The binder covers a surface of the large ribosomal subunit protein bL17 where a helix exposes a tryptophan and a methionine, bordered by lysines, arginines and polar strand residues. The structures and all effects on binding described here are computed, with none measured in a laboratory.

Target sequence: MSYINKEGKTTAWRVMTVRQQVSAVLSYGKIQTTLKKAKNTQKRLEKIITIAKVDNFNNRRAVKKWLLNTNSLDVDQLTNHLFKKVAPRFLKRNGGYSRVLKLGVRRGDSTEMAILQLIDATN

Starting minibinder: SEELKQKILSDFREFFRQKKAENPGMSKESILLLFIKEVTLKYVDEFSDEEMDRLQARMEKIGEELQ

Predicted complex (target, then binder):
Amino acid sequence: MSYINKEGKTTAWRVMTVRQQVSAVLSYGKIQTTLKKAKNTQKRLEKIITIAKVDNFNNRRAVKKWLLNTNSLDVDQLTNHLFKKVAPRFLKRNGGYSRVLKLGVRRGDSTEMAILQLIDATN
Amino acid sequence: SEELKQKILSDFREFFRQKKAENPGMSKESILLLFIKEVTLKYVDEFSDEEMDRLQARMEKIGEELQ
Repeated sequence: MSYINKEGKTTAWRVMTVRQQVSAVLSYGKIQTTLKKAKNTQKRLEKIITIAKVDNFNNRRAVKKWLLNTNSLDVDQLTNHLFKKVAPRFLKRNGGYSRVLKLGVRRGDSTEMAILQLIDATN
Repeated sequence: SEELKQKILSDFREFFRQKKAENPGMSKESILLLFIKEVTLKYVDEFSDEEMDRLQARMEKIGEELQ
């Protein structure tokens, strides 16, 4: 049932990529990936953090469908980490929870690489 | 690379046959999603979004052929 046609709709593999990368940023604080994927994943990451500012059952369910297990946290642990540790850092912000840092092109295929990371909100 | 794309398609054929042997009732869609989860972890930075779309379409066709 997860088929997504190619006429501008996201495929299952693209969705799985975003889920993996969002989960990794939330779990580890940053990832390194291609610039295009970093920017695309940032869009979903910021929407998820915005939802997570209000901790209730419906919001946990809405966010959880985007998350995957990481090496350090399963989905339930990652959901709790998001709501209890990550989102509270950004309660006074409207967007701007993350940044993309360009790393230049990698060897072999000239693909531009970047870091997607959560910002430090302590200042 | 084209070599990596062909490896992925070959791996998908083997994966599909194995999953059908283990559970003949598993749908081609379920098998594809399981495989996509694994290859995403391994190859996320190796393919553009457009390449991923084309590879997924090829895997969907393989699933139709093998079911």

At the start, the binder's second helix lies across target W13 and M16, its third helix meets target W13 and R14, and the connecting loop reaches target T33 and R106.

## Variant 1

With I36->L, T40->V and D45->N in place, the binder is predicted to bind better. In helix 2, L36 stays on target W13 and trades M16 for A12, while V40 gives up the threonine's contacts, including a hydrogen bond to target W13. In the loop, N45 keeps the hydrogen bonds to target T33 and R106, suggesting that they need no negative charge. These contacts do not readily explain the gain. The variant becomes the parent sequence.

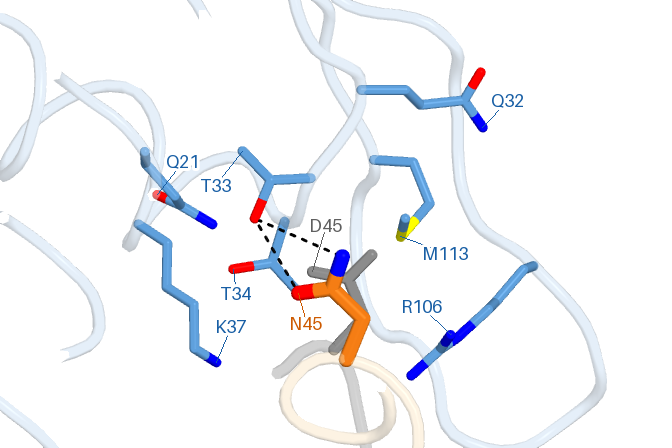
D45->N near target T33 and R106, with the old side chain gray, the new one orange and target residues blue. These views use one predicted model apiece and draw its polar contacts as dashes; the text goes by what most predictions agree on, which may be fewer bonds.

## Variant 2

The K37->F, L41->Q, V44->S and D49->Y variant is predicted to perform far worse than the parent sequence. In helix 3, Y49 gains a hydrogen bond to target N40 but forfeits the aspartate's salt bridges to target K36 and K37. In helix 2, Q41 loses the leucine's packing on target M16. Either loss may matter, and the binder also shifts position.

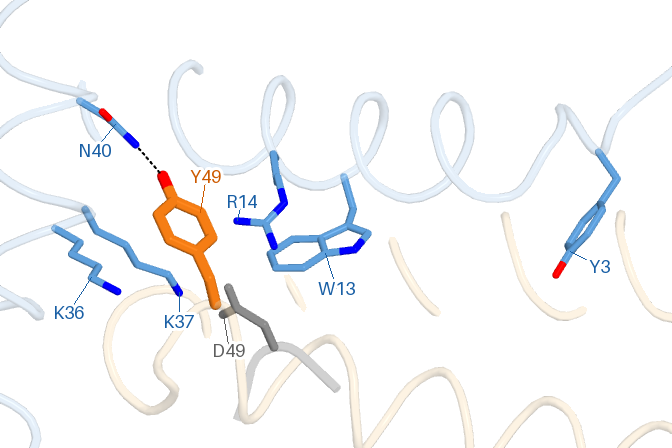
D49->Y among target R14, K36, K37 and N40.

## Variant 3

With V44->P, E50->D, L55->M and Q56->E, computed binding comes out stronger than for the parent sequence. In helix 3, M55 reaches target W13, where leucine had no lasting contact. E56 keeps the hydrogen bond to the backbone of target W13 and adds bonds to T11 and the A12 backbone. A carboxylate plausibly suits the exposed amides at the start of this target helix. The binder resettles, with P44 making only light contact and D50 nothing steady. All four replacements carry forward.

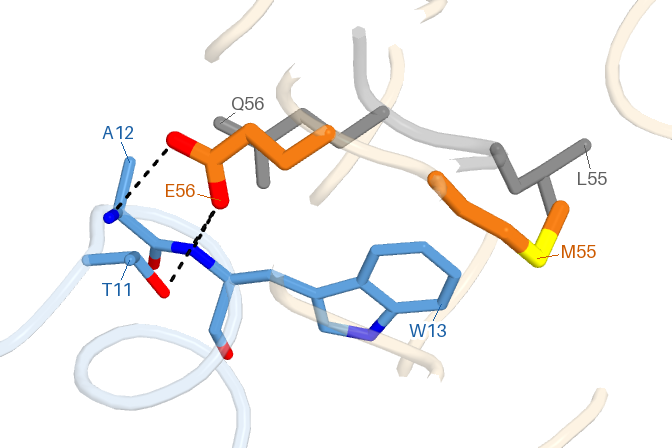
Q56->E and L55->M beside target T11, A12 and W13.

## Variant 4

Carrying L36->V, E46->Q, M52->F and A57->E, the binder is expected to bind much worse. V36 keeps the leucine's partners, but F52 in helix 3 holds target W13 without the methionine's contact with R14. Q46 and E57 make no lasting contact. The binder moves and its N45 lets go of target T33, so altered packing may be unsettling the loop.

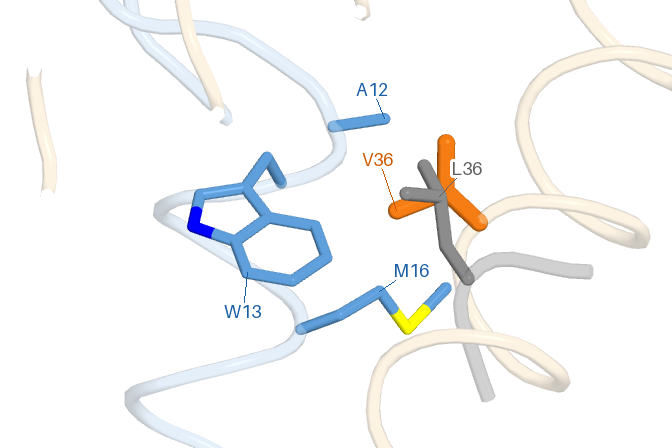
L36->V against target A12, W13 and M16.

## Variant 5

The E29->R, L41->M and D49->E variant outperforms the parent sequence in the prediction. D49 had paired with target R14, whereas the longer E49 lies along target R14 and K36 and forms a salt bridge with K37. That reach may suit this basic patch. R29 and M41 in helix 2 only graze the target, though they could share the credit. This is now the parent sequence.

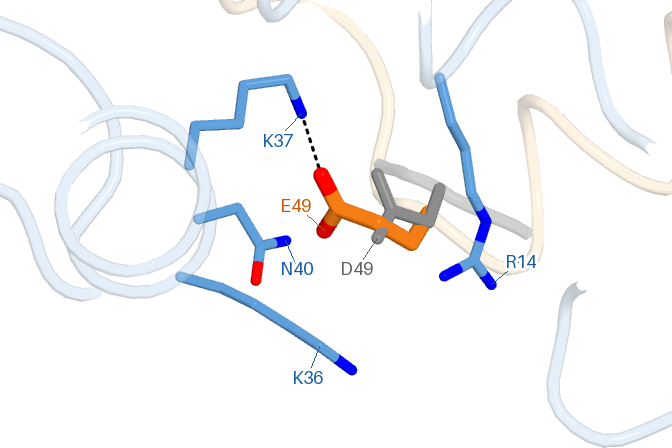
D49->E among target R14, K36 and K37.

## Variant 6

With K37->V, V40->S, F47->W and D50->W, modelled binding is far weaker than for the parent sequence. The binder cannot be placed reliably, so only the old contacts are available. Binder K37 had rested on target M16 and L68, V40 on target M16, T17 and Q20, and F47 on target W13. Shrinking the helix 2 side chains while adding bulk around the loop may spoil that fit.

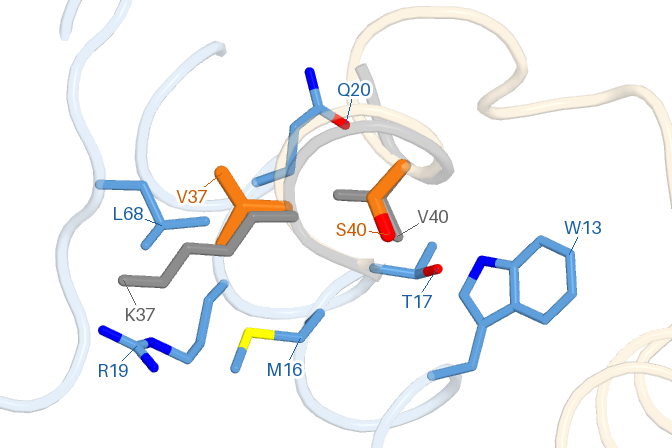
V40->S and K37->V near target M16, T17, Q20 and L68.

## Variant 7

With N45->G, D53->N and E56->I in place, the binder is predicted to bind far worse, and its position is uncertain. Glycine lacks the amide that bonded to target Q32 and T33, asparagine lacks the charge that paired with target R14, and isoleucine's side chain cannot bond to the target backbone at A12 and W13. Losing these polar anchors together is a likely cause.

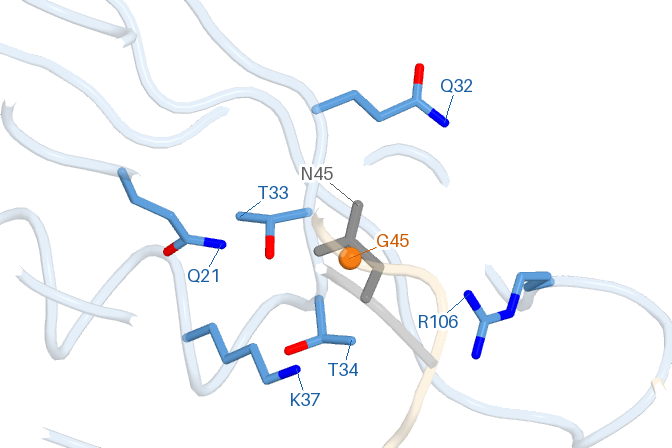
N45->G near target Q32, T33 and R106.

## Variant 8

The L36->M, V40->T, N45->V and E49->Q variant is expected to fall far short of the parent sequence. No dependable complex emerges. V45 removes the loop's side-chain hydrogen bonding, and Q49 cannot keep the salt bridge to target K37. These losses may contribute, as may the changes at binder positions 36 and 40, both of which had covered target M16.

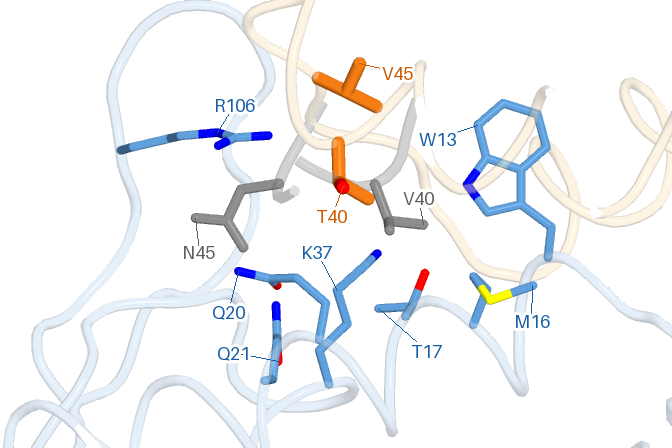
N45->V and V40->T near target M16, Q20 and R106, with the variant laid onto the parent's pose.

## Variant 9

With R29->P, M41->S, F47->D and E49->S, predicted binding comes out much weaker. In the loop, D47 touches target T34, giving up the phenylalanine's packing on W13 and backbone bond to target K37. S49 loses the salt bridge and merely brushes target R14, and binder N45 leaves target T33. A loosened loop is a plausible cause, and proline may also strain helix 2.

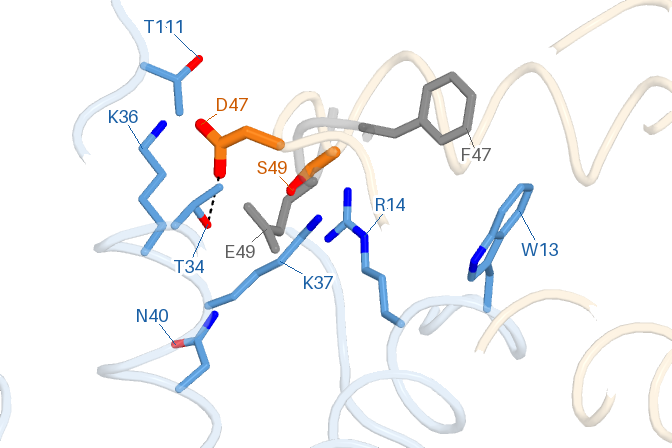
F47->D and E49->S near target W13, R14, T34 and K37.

## Variant 10

Carrying L33->M, K37->I, F47->W and M52->I, the binder is modelled as binding far worse. Its placement is too uncertain to read new contacts. Binder L33 and K37 had covered target M16, while F47 and M52 met target W13. All the new residues are hydrophobic, which suggests that shape matters here too.

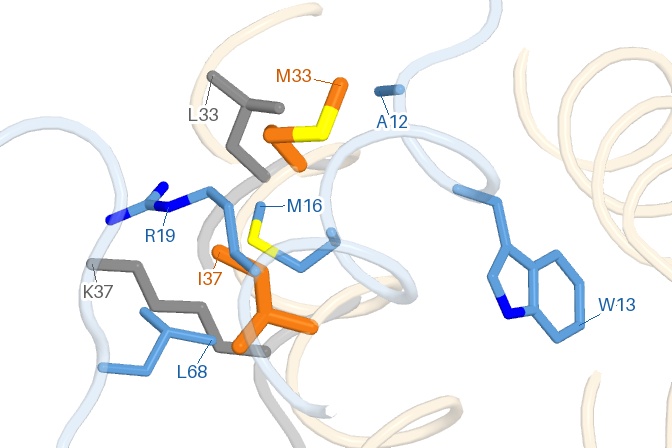
K37->I and L33->M near target M16 and L68, with the variant superimposed on the parent's pose.

## Variant 11

The K37->Q, M52->N and M59->T variant performs far worse than the parent sequence in the prediction. Q37 keeps target M16 but loses L68. In helix 3, N52 keeps target W13 but loses R14, and T59 scarcely reaches W13. Binder E49 also loses its salt bridge. Short polar side chains probably cover the tryptophan less well than methionines.

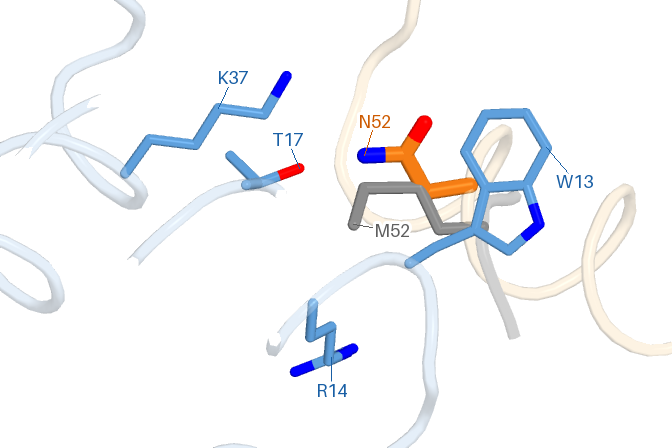
M52->N beside target W13 and R14.

## Variant 12

With P44->Y, F47->E and E56->L, computed binding is far weaker, and no reliable arrangement is found. E47 puts a charge where an aromatic ring met target W13, while L56 puts hydrocarbon where a carboxylate bonded to the target backbone. Both look chemically mismatched, though the bulky Y44 could also disturb the loop.

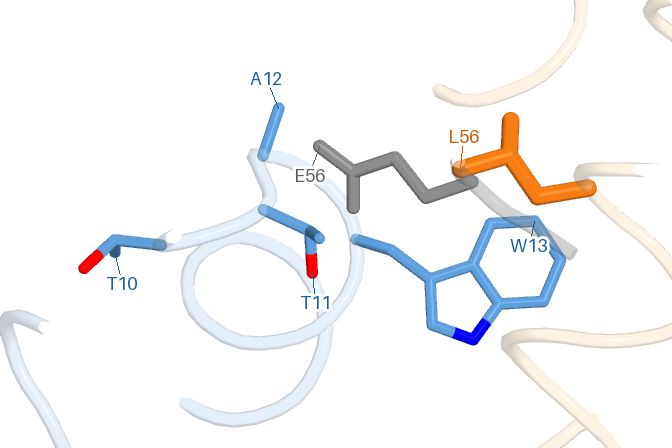
E56->L beside target T11, A12 and W13.

## Variant 13

With L33->F, L36->V and M41->T in helix 2, the binder is expected to bind much worse. F33 adds target A12 to its contact with M16, V36 retains the leucine's partners, and T41 stays marginal. Packing is gained elsewhere, but binder E49 loses its salt bridge to target K37. The contacts do not clearly explain so large a drop.

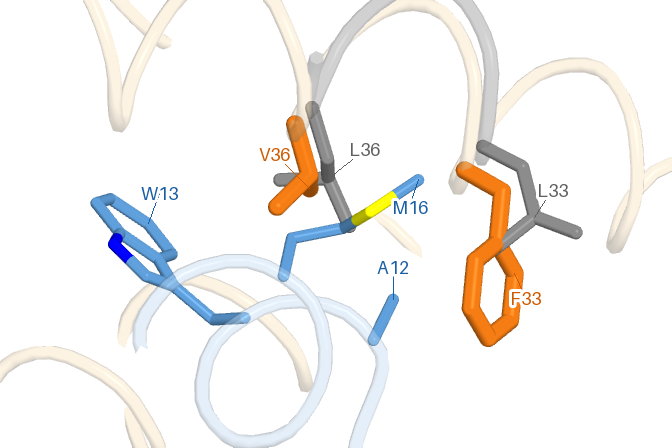
L36->V and L33->F against target A12, W13 and M16.

## Variant 14

The E49->Y, D50->E and M52->K variant is predicted to fare far worse than the parent sequence. Y49 exchanges the salt bridge to target K37 for packing and a hydrogen bond to target N40. K52 still touches target W13 but brings a positive charge near target K37. Lost attraction and new repulsion may outweigh the salt bridge that E50 gains with target K36.

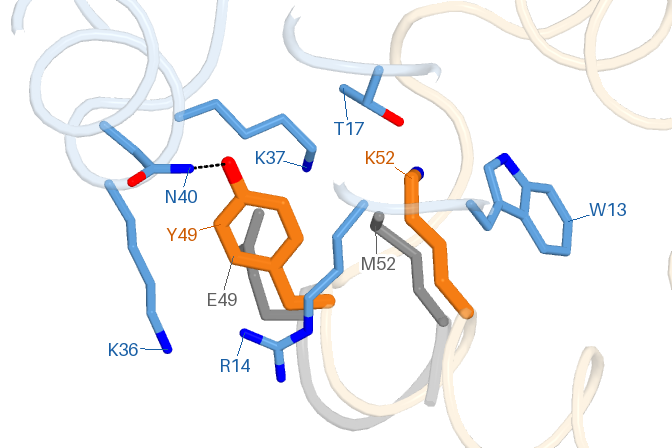
E49->Y and M52->K among target W13, K36, K37 and N40.

## Variant 15

With E49->Y, M52->Y and E56->I, modelled binding comes out much weaker, with no trustworthy placement. Helix 3 loses the carboxylates that engaged target K37 and the A12 and W13 backbone, and a rigid ring replaces the methionine beside target W13 and R14. Any of these could contribute.

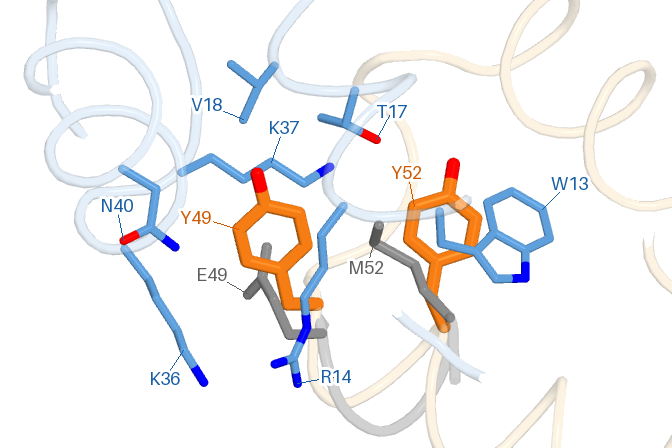
E49->Y and M52->Y near target W13, R14 and K37.

## Variant 16

With M41->L, E46->D and E56->Q in place, the binder is predicted to bind far worse. The contacts offer little explanation: L41 settles against target Q20, D46 loses only a faint touch on target R106, and Q56 keeps the bonds to the backbone of target A12 and W13. The lost charge at position 56 may matter, but it is not tested alone.

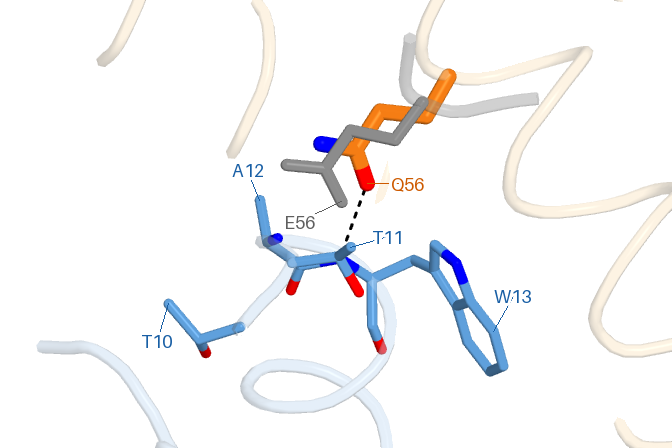
E56->Q beside target T11, A12 and W13.

## Design notes

The best design is variant 5, which includes the replacements of variants 1 and 3 and is predicted to bind far better than the start.

Final sequence: SEELKQKILSDFREFFRQKKAENPGMSKRSILLLFLKEVVMKYPNEFSEDEMDRMEARMEKIGEELQ

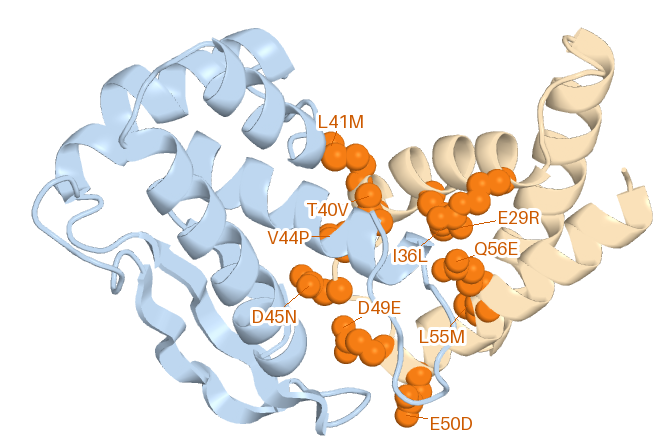
The whole final complex, with the target pale blue, the binder pale orange and side chains that differ from the start as orange spheres.

Replacements always come in groups here, so preferences at single positions are inferences. The predictions favor a fitted hydrophobic cover: binder L36, V39, F47, M52, M55 and M59 around target W13, and binder L33, L36, V40 and the long chain of K37 over target M16. Around that cover, they favor a hydrogen-bonding side chain such as asparagine at binder 45 for target Q32 and T33, acidic residues at binder 49 and 53 for target K37 and R14, and glutamate at binder 56 for the target backbone at A12 and W13.

The predictions disfavor designs that strip those polar anchors, put tryptophan or an acid at binder 47, shorten L36 to valine, or replace binder K37. Aromatic, branched, polar and basic replacements of binder M52 all accompany large losses in predicted binding.